The binder covered a surface of an acyltransferase from Cyanophyceae made up of loops, where aromatic and small nonpolar side chains lay among scattered charges. It was a 70-residue minibinder that met this surface with its strands, its loops and a C-terminal helix.

Target sequence: MFSKRRSNLDCRRVRRRTLLNLAENVYCGRNVYIGAYQPISIGQNSLIGAYSYLISGNHPFSDIAVPIRLQGYEGSPITIGSDAWLGCQVVVLPGVTIGDGAVIAAGAVVNKNVPAYEVWGGVPAKKSAIEEKFEFEDWFYFNC

Starting binder sequence: SKTFKVLDTDGDKYIVTVDQKVVGDLVQITFVVEDEDGNTNTYTKKVKVDDGEVSDAILVSMAPVLADAQ

This is the structural model for those sequences.
Amino acid sequence: MFSKRRSNLDCRRVRRRTLLNLAENVYCGRNVYIGAYQPISIGQNSLIGAYSYLISGNHPFSDIAVPIRLQGYEGSPITIGSDAWLGCQVVVLPGVTIGDGAVIAAGAVVNKNVPAYEVWGGVPAKKSAIEEKFEFEDWFYFNC
Amino acid sequence: SKTFKVLDTDGDKYIVTVDQKVVGDLVQITFVVEDEDGNTNTYTKKVKVDDGEVSDAILVSMAPVLADAQ
């Protein structure tokens, strides 16, 4: 009997790992990308779904006379609290704080701070709508 | 409670059962994730919501990461 779960996974694709601070028991799914161009911290027990993309910066391109790769890195830190649950294919943009216990629905693009224990989703992410319901009785396939 | 049938990224099958109940000012969500061999893990979360429940769309979106983390 084989389990495919990796109970002690580091984040799988990390740029500038010295700027990444992972607390204990953080789960990062398959093909999570972390571009720690500025510091990124993830609190304990947080879950990051597969194919999620955390990027705290990028190359500047404001000086047209200099190739982009030579202009250094710009951005703002990302902070993800403890026990935060991020679904698959979530994008977290520079400067975002996701509070302790927050839930981010799969596919969301988070461009603003998410308060602790709130549930956000969508593109761009918003506090979730309260009136959506439907039934799930068949097999689902997710591109996680 | 509601039940979802979920595939992970490797194609492994899971059954995820979700229950919600109001606990004080929060909603407690309990996910029970069962693999093909019958092994289960339970995940519990308390969140703030305005009307006492989290939408099905959001519950569905969270099931795969819990299955993958198992």

All structures and effects on binding described here came from computation, and none was measured. Each mutant was built on the best design so far, called the working design, and compared with it.

The first mutant carried L66W, in the binder's helix, where leucine had rested against target W85. The edit amounted to a large predicted downgrade to binding. No reliable bound arrangement emerged, so new contacts could not be assigned. The indole may have been too bulky for the space beside W85.

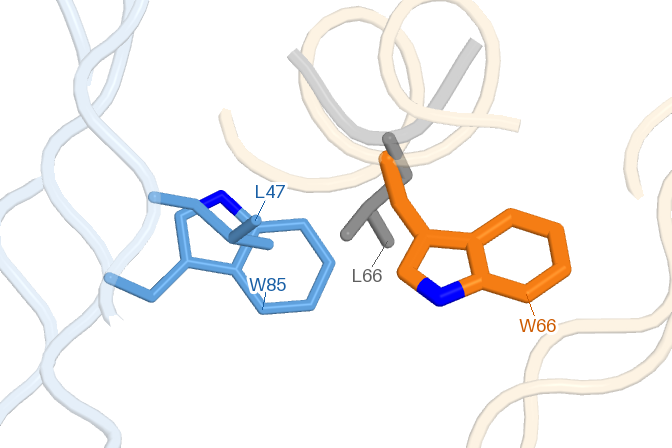
L66W is shown with target L47 and W85, with the old side chain in gray, the new one in orange and target residues in blue, as in all close-ups. These views use one predicted model apiece and draw its polar contacts as dashes; the description keeps to bonds found in a majority of the models.

T3V altered a threonine in the binder's first strand that only grazed target F136. Under this edit, predicted affinity held about steady. Valine made no lasting contact with the target, and exchanging a hydroxyl for a methyl at the margin of the interface probably mattered little. The edit was not kept.

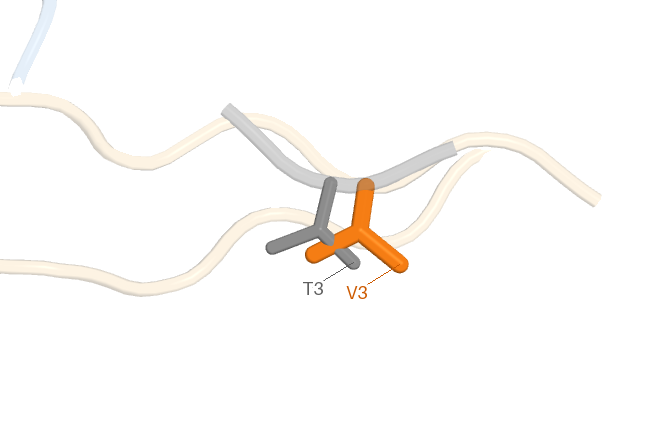
T3V is shown with no target residue close enough to be drawn.

K5F changed a lysine in the same strand whose backbone was hydrogen-bonded to that of target F140. Computed affinity was roughly maintained. Phenylalanine merely brushed target W139, F140 and Y141, so being near aromatic residues apparently gave it no useful packing. Lysine was retained.

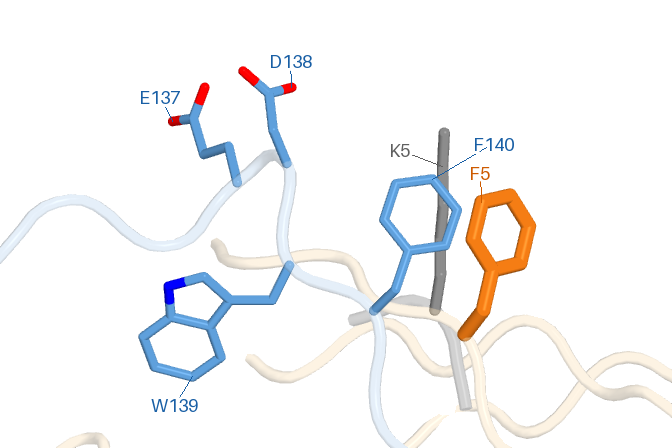
K5F is shown with target E137, D138, W139 and F140.

L66K replaced the helix leucine that lay against target W85. Relative to the working design, it seemed in the model to disfavor complex formation strongly. The complex could not be placed with confidence. A charged amine would plausibly be costly to bury beside W85, and together with L66W this suggested a need for a nonpolar side chain of moderate size.

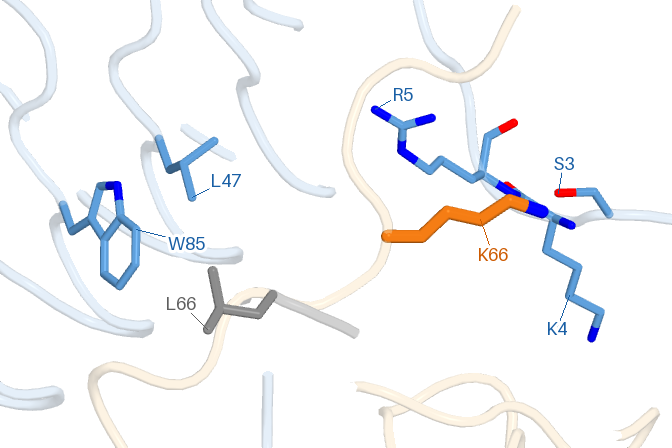
L66K, overlaid on the earlier design's pose, is shown with target S3, K4, R5, L47 and W85.

Q70H changed the binder's last residue, which had made only glancing contact with target S3. This counted as a neutral edit for predicted binding. Histidine found no consistent partner, as might be expected at a chain end, and the edit was set aside.

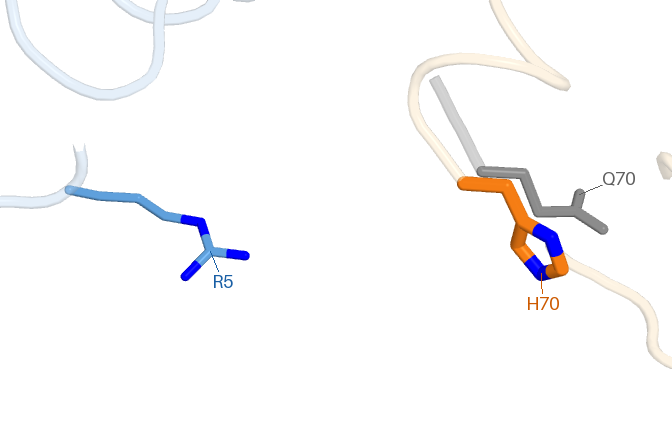
Q70H is shown with target R5.

The next mutant combined L7A and K45F. Binder L7, in the first strand, had packed against target Y141. Binder K45, in the fourth strand, had formed a salt bridge with target D83, hydrogen-bonded to the backbones of D83 and G101, and lain against W85 and V103. Under the pair, predicted affinity went down sharply. No dependable complex was obtained. Alanine offers less packing surface and phenylalanine cannot make lysine's polar bonds, but the two effects could not be separated.

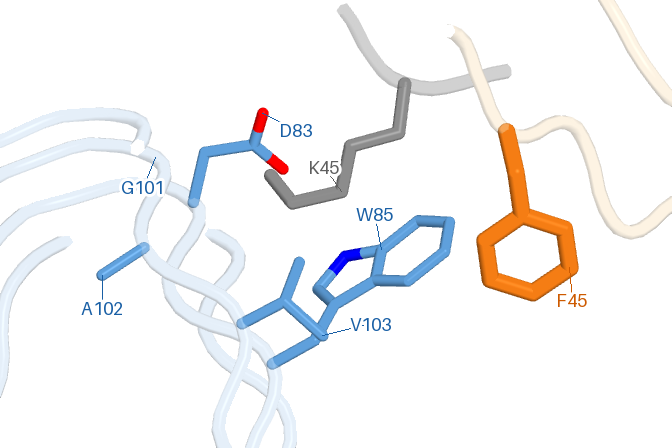
K45F, overlaid on the earlier design's pose, is shown with target D83, W85, G101, A102 and V103.

K45G, made alone, removed the side chain that bonded to target D83 and G101 and leaned on W85. Computed affinity decreased. Glycine kept no stable contact with the target. The likely cost was the loss of both the amine's polar bonds and the packing of its aliphatic stem, although glycine may also have loosened the strand.

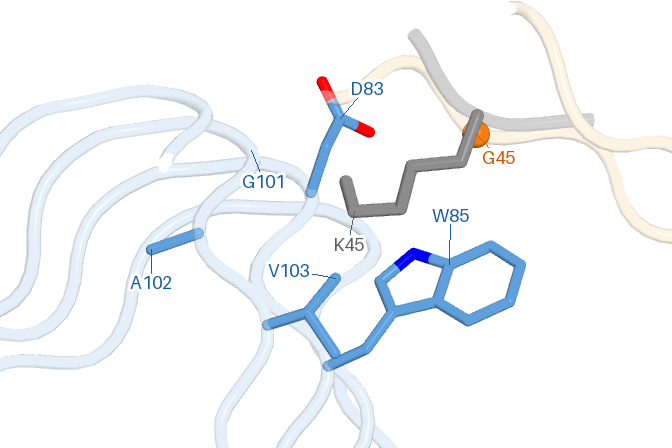
K45G is shown with target D83, W85, G101, A102 and V103.

P64V replaced a proline in the binder's helix that had packed against target F142. In the model, it seemed to favor complex formation. Valine contacted target C144, and neighboring binder V65 gained packing with target L47 and G87, while a few contacts elsewhere were lost. Restoring the backbone NH that proline lacks may have regularized the helix and seated it better. P64V entered the working design.

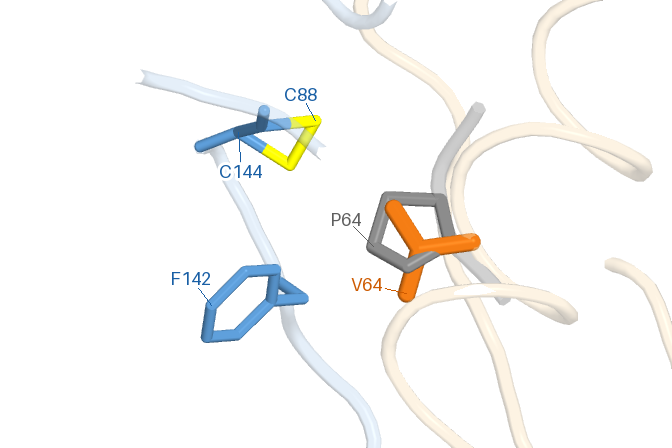
P64V is shown with target C88, F142 and C144.

S61D changed a helix serine that was hydrogen-bonded to the backbone of target A106. It proved an upgrade to predicted binding. Aspartate kept that bond and also packed against A106, while the binder's first strand gained contacts with target W139 and F140. A short carboxylate may have been a better partner for the backbone amide than a hydroxyl was. S61D was carried forward alongside P64V.

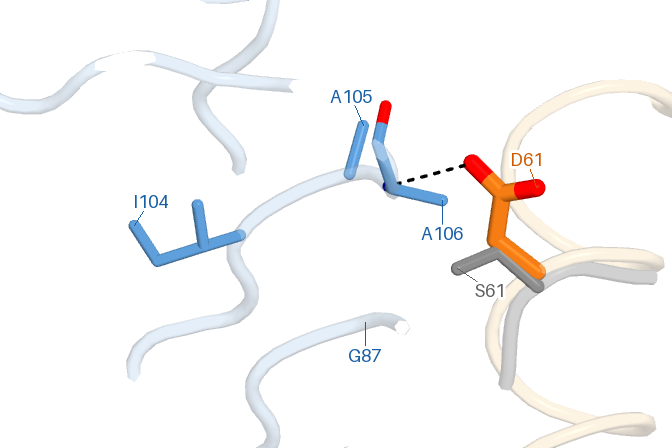
S61D is shown with target G87, I104, A105 and A106.

D61E lengthened this aspartate, which bonded to and rested on target A106, by one methylene. Under the edit, predicted affinity went down. Glutamate made the same kinds of contact with A106, so the local interactions did not explain the result. Elsewhere, binder D51 came near the like-charged target E131. The longer side chain may have nudged the binder out of place, and aspartate was retained.

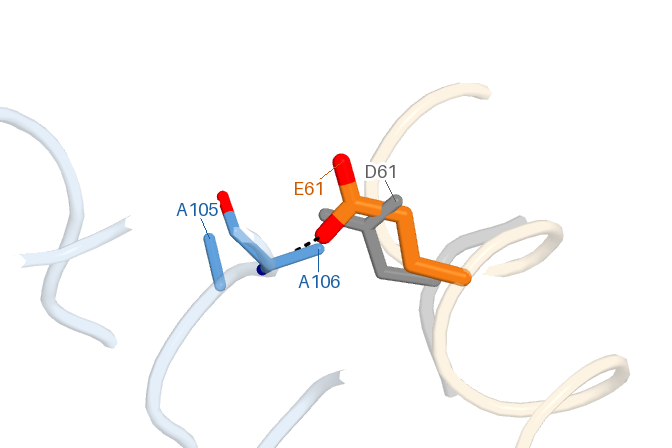
D61E is shown with target A105 and A106.

D56E was then paired with D61S, both in the helix. Binder D56 had packed against target K133 and F134 and hydrogen-bonded to the F134 backbone, while D61 had engaged A106. Computed affinity decreased. E56 held no steady contact, whereas S61 still bonded to and packed against A106. The reversal undid an earlier predicted gain and could have accounted for the decline, so the cost of D56E itself remained uncertain.

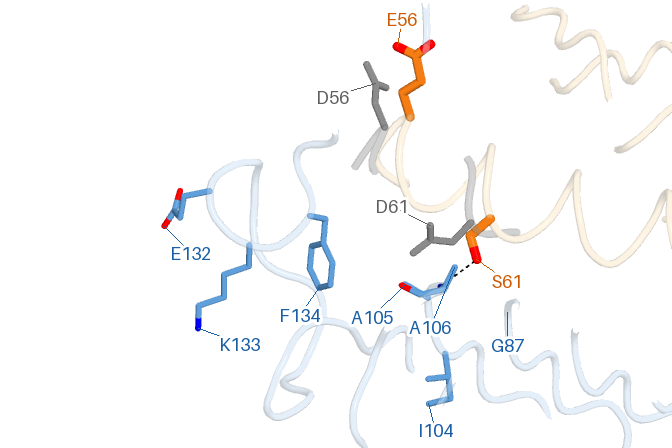
D61S and D56E are shown with target G87, I104, A105, A106, E132, K133 and F134.

K5W replaced the first-strand lysine, which by then packed against target W139 and paired through its backbone with F140. It seemed in the model to disfavor complex formation. Tryptophan only skimmed W139, F140 and Y141. Binder L7 lost its backbone bond to target F140, and binder D10 its salt bridge with target R6. Phenylalanine had been tolerated here in an earlier design, so the larger ring may have disturbed the strand pairing without adding packing.

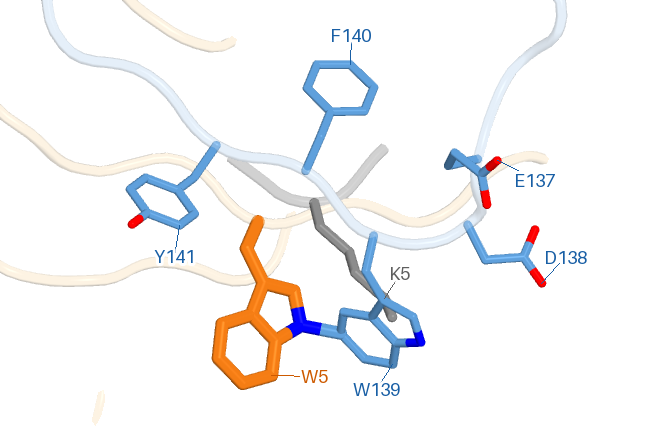
K5W is shown with target E137, D138, W139, F140 and Y141.

Another mutant combined K13P and D51N. Binder K13, in the second strand, had rested against target W139, while D51, in a loop, had no persistent contact. Together they were an upgrade to predicted binding. P13 packed against target Y141, and N51 lightly touched E131. The first strand also changed partners, with binder F4 moving from target F140 to F142 and binder K5 engaging D138 and Y141. Proline packing on an aromatic ring and removal of a negative charge near E131 were both plausible contributions, but neither was tested alone. Both edits joined the working design.

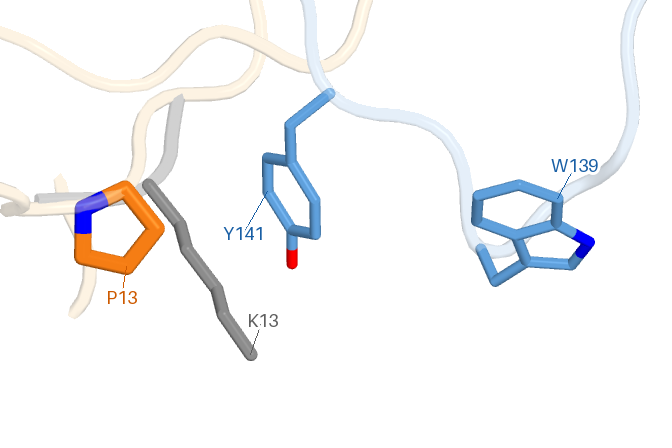
K13P is shown with target W139 and Y141.

D68T changed an aspartate near the end of the helix that hydrogen-bonded to target Y27 through both its backbone and its side chain. Under this edit, predicted affinity fell steeply. Threonine kept only the backbone bond, and binder F4 and K5 lost contacts with target F142, D138 and Y141. The carboxylate probably helped to hold this end of the helix in place, and it was retained.

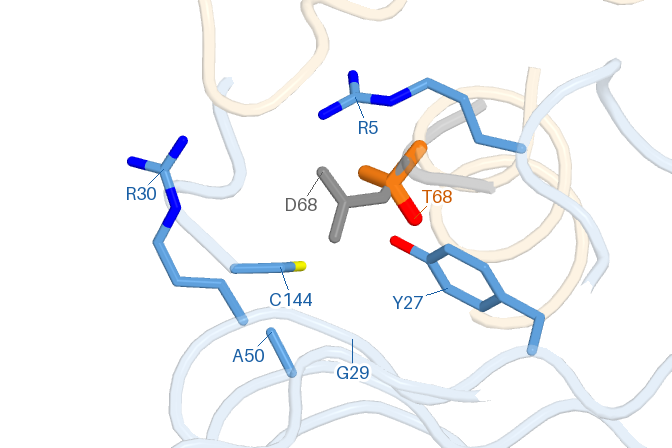
D68T is shown with target R5, Y27, G29, R30, A50 and C144.

K48F and D61R were made together. Binder K48, in a loop, had packed against target Y117 and paired with its backbone, while D61 had bonded to and packed against A106. Computed affinity decreased greatly. F48 preserved both interactions with Y117, whereas R61 still touched A106 but lost the hydrogen bond. A long cation in place of a short acid was the more likely cause, although a contribution from K48F could not be excluded.

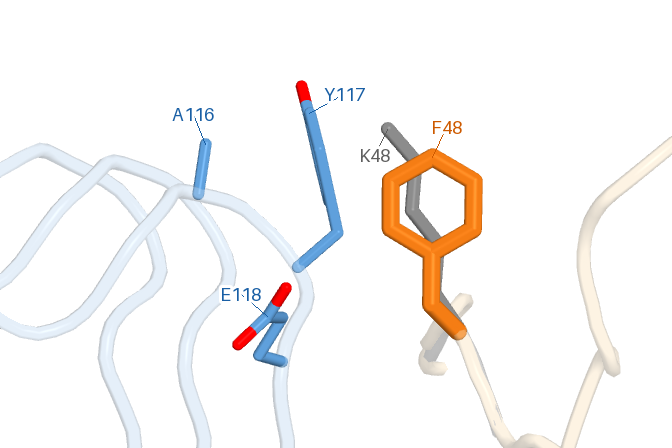
K48F is shown with target A116, Y117 and E118.

K45I replaced the lysine that formed a salt bridge with target D83, bonded to the D83 and G101 backbones and packed against W85. In the model, it seemed to disfavor complex formation strongly. Isoleucine kept only the W85 contact, and the binder shifted on the target. As with glycine, the polar bonds were gone, which suggested that nonpolar packing could not substitute for the amine.

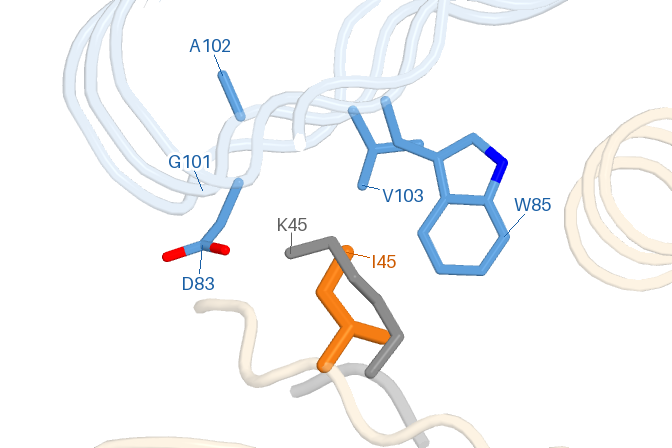
K45I is shown with target D83, W85, G101, A102 and V103.

L7K was combined with V47I. Binder L7 had packed against target Y141 and paired with the F142 backbone, while V47, in the fourth strand, had rested on target V119. The pair was a downgrade to predicted binding. K7 made only faint contact with Y141, F142 and N143, whereas I47 still packed against V119. Weaker attachment of the first strand was the more evident explanation, though the edits were not isolated. Neither was kept.

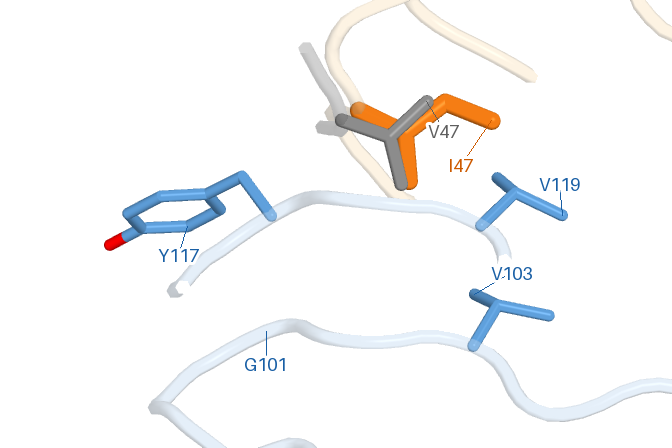
V47I is shown with target G101, V103, Y117 and V119.

The best design overall therefore carried K13P, D51N, S61D and P64V. It was predicted to bind far better than the starting design, and its interface was modelled with confidence.

Final binder sequence: SKTFKVLDTDGDPYIVTVDQKVVGDLVQITFVVEDEDGNTNTYTKKVKVDNGEVSDAILVDMAVVLADAQ

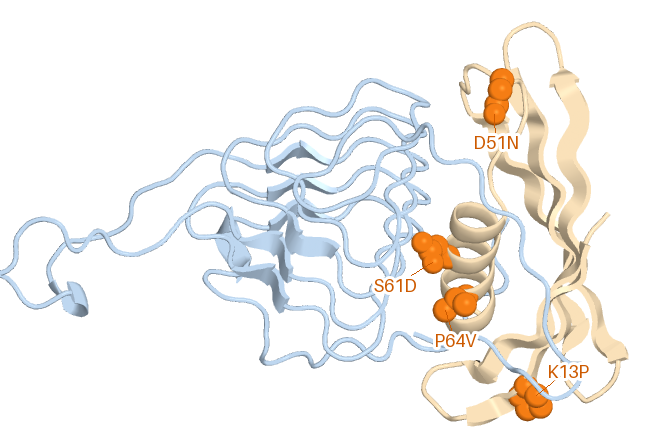
The final complex is shown with the target in pale blue, the binder in pale orange and the side chains that differ from the start as orange spheres.

Taken together, the predictions favored a binder that combined nonpolar packing with a few well-placed polar groups. The clearest preferences were for lysine at binder position 45, reaching target D83 and G101, and for leucine at 66, against target W85. Along the helix, they also favored aspartate at 61 for the target A106 backbone, aspartate at 68 for target Y27, and valine over proline at 64, near target F142 and C144. With less certainty, because the edits came in pairs, they favored leucine at 7 and proline at 13 against target Y141, neutral asparagine at 51 near target E131, and aspartate at 56 beside target F134. They argued against removing the amine at 45, placing tryptophan or lysine at 66, lengthening the acid at 61, or introducing threonine at 68 or tryptophan at 5. The edits tried at the peripheral positions 3 and 70 offered no predicted gain.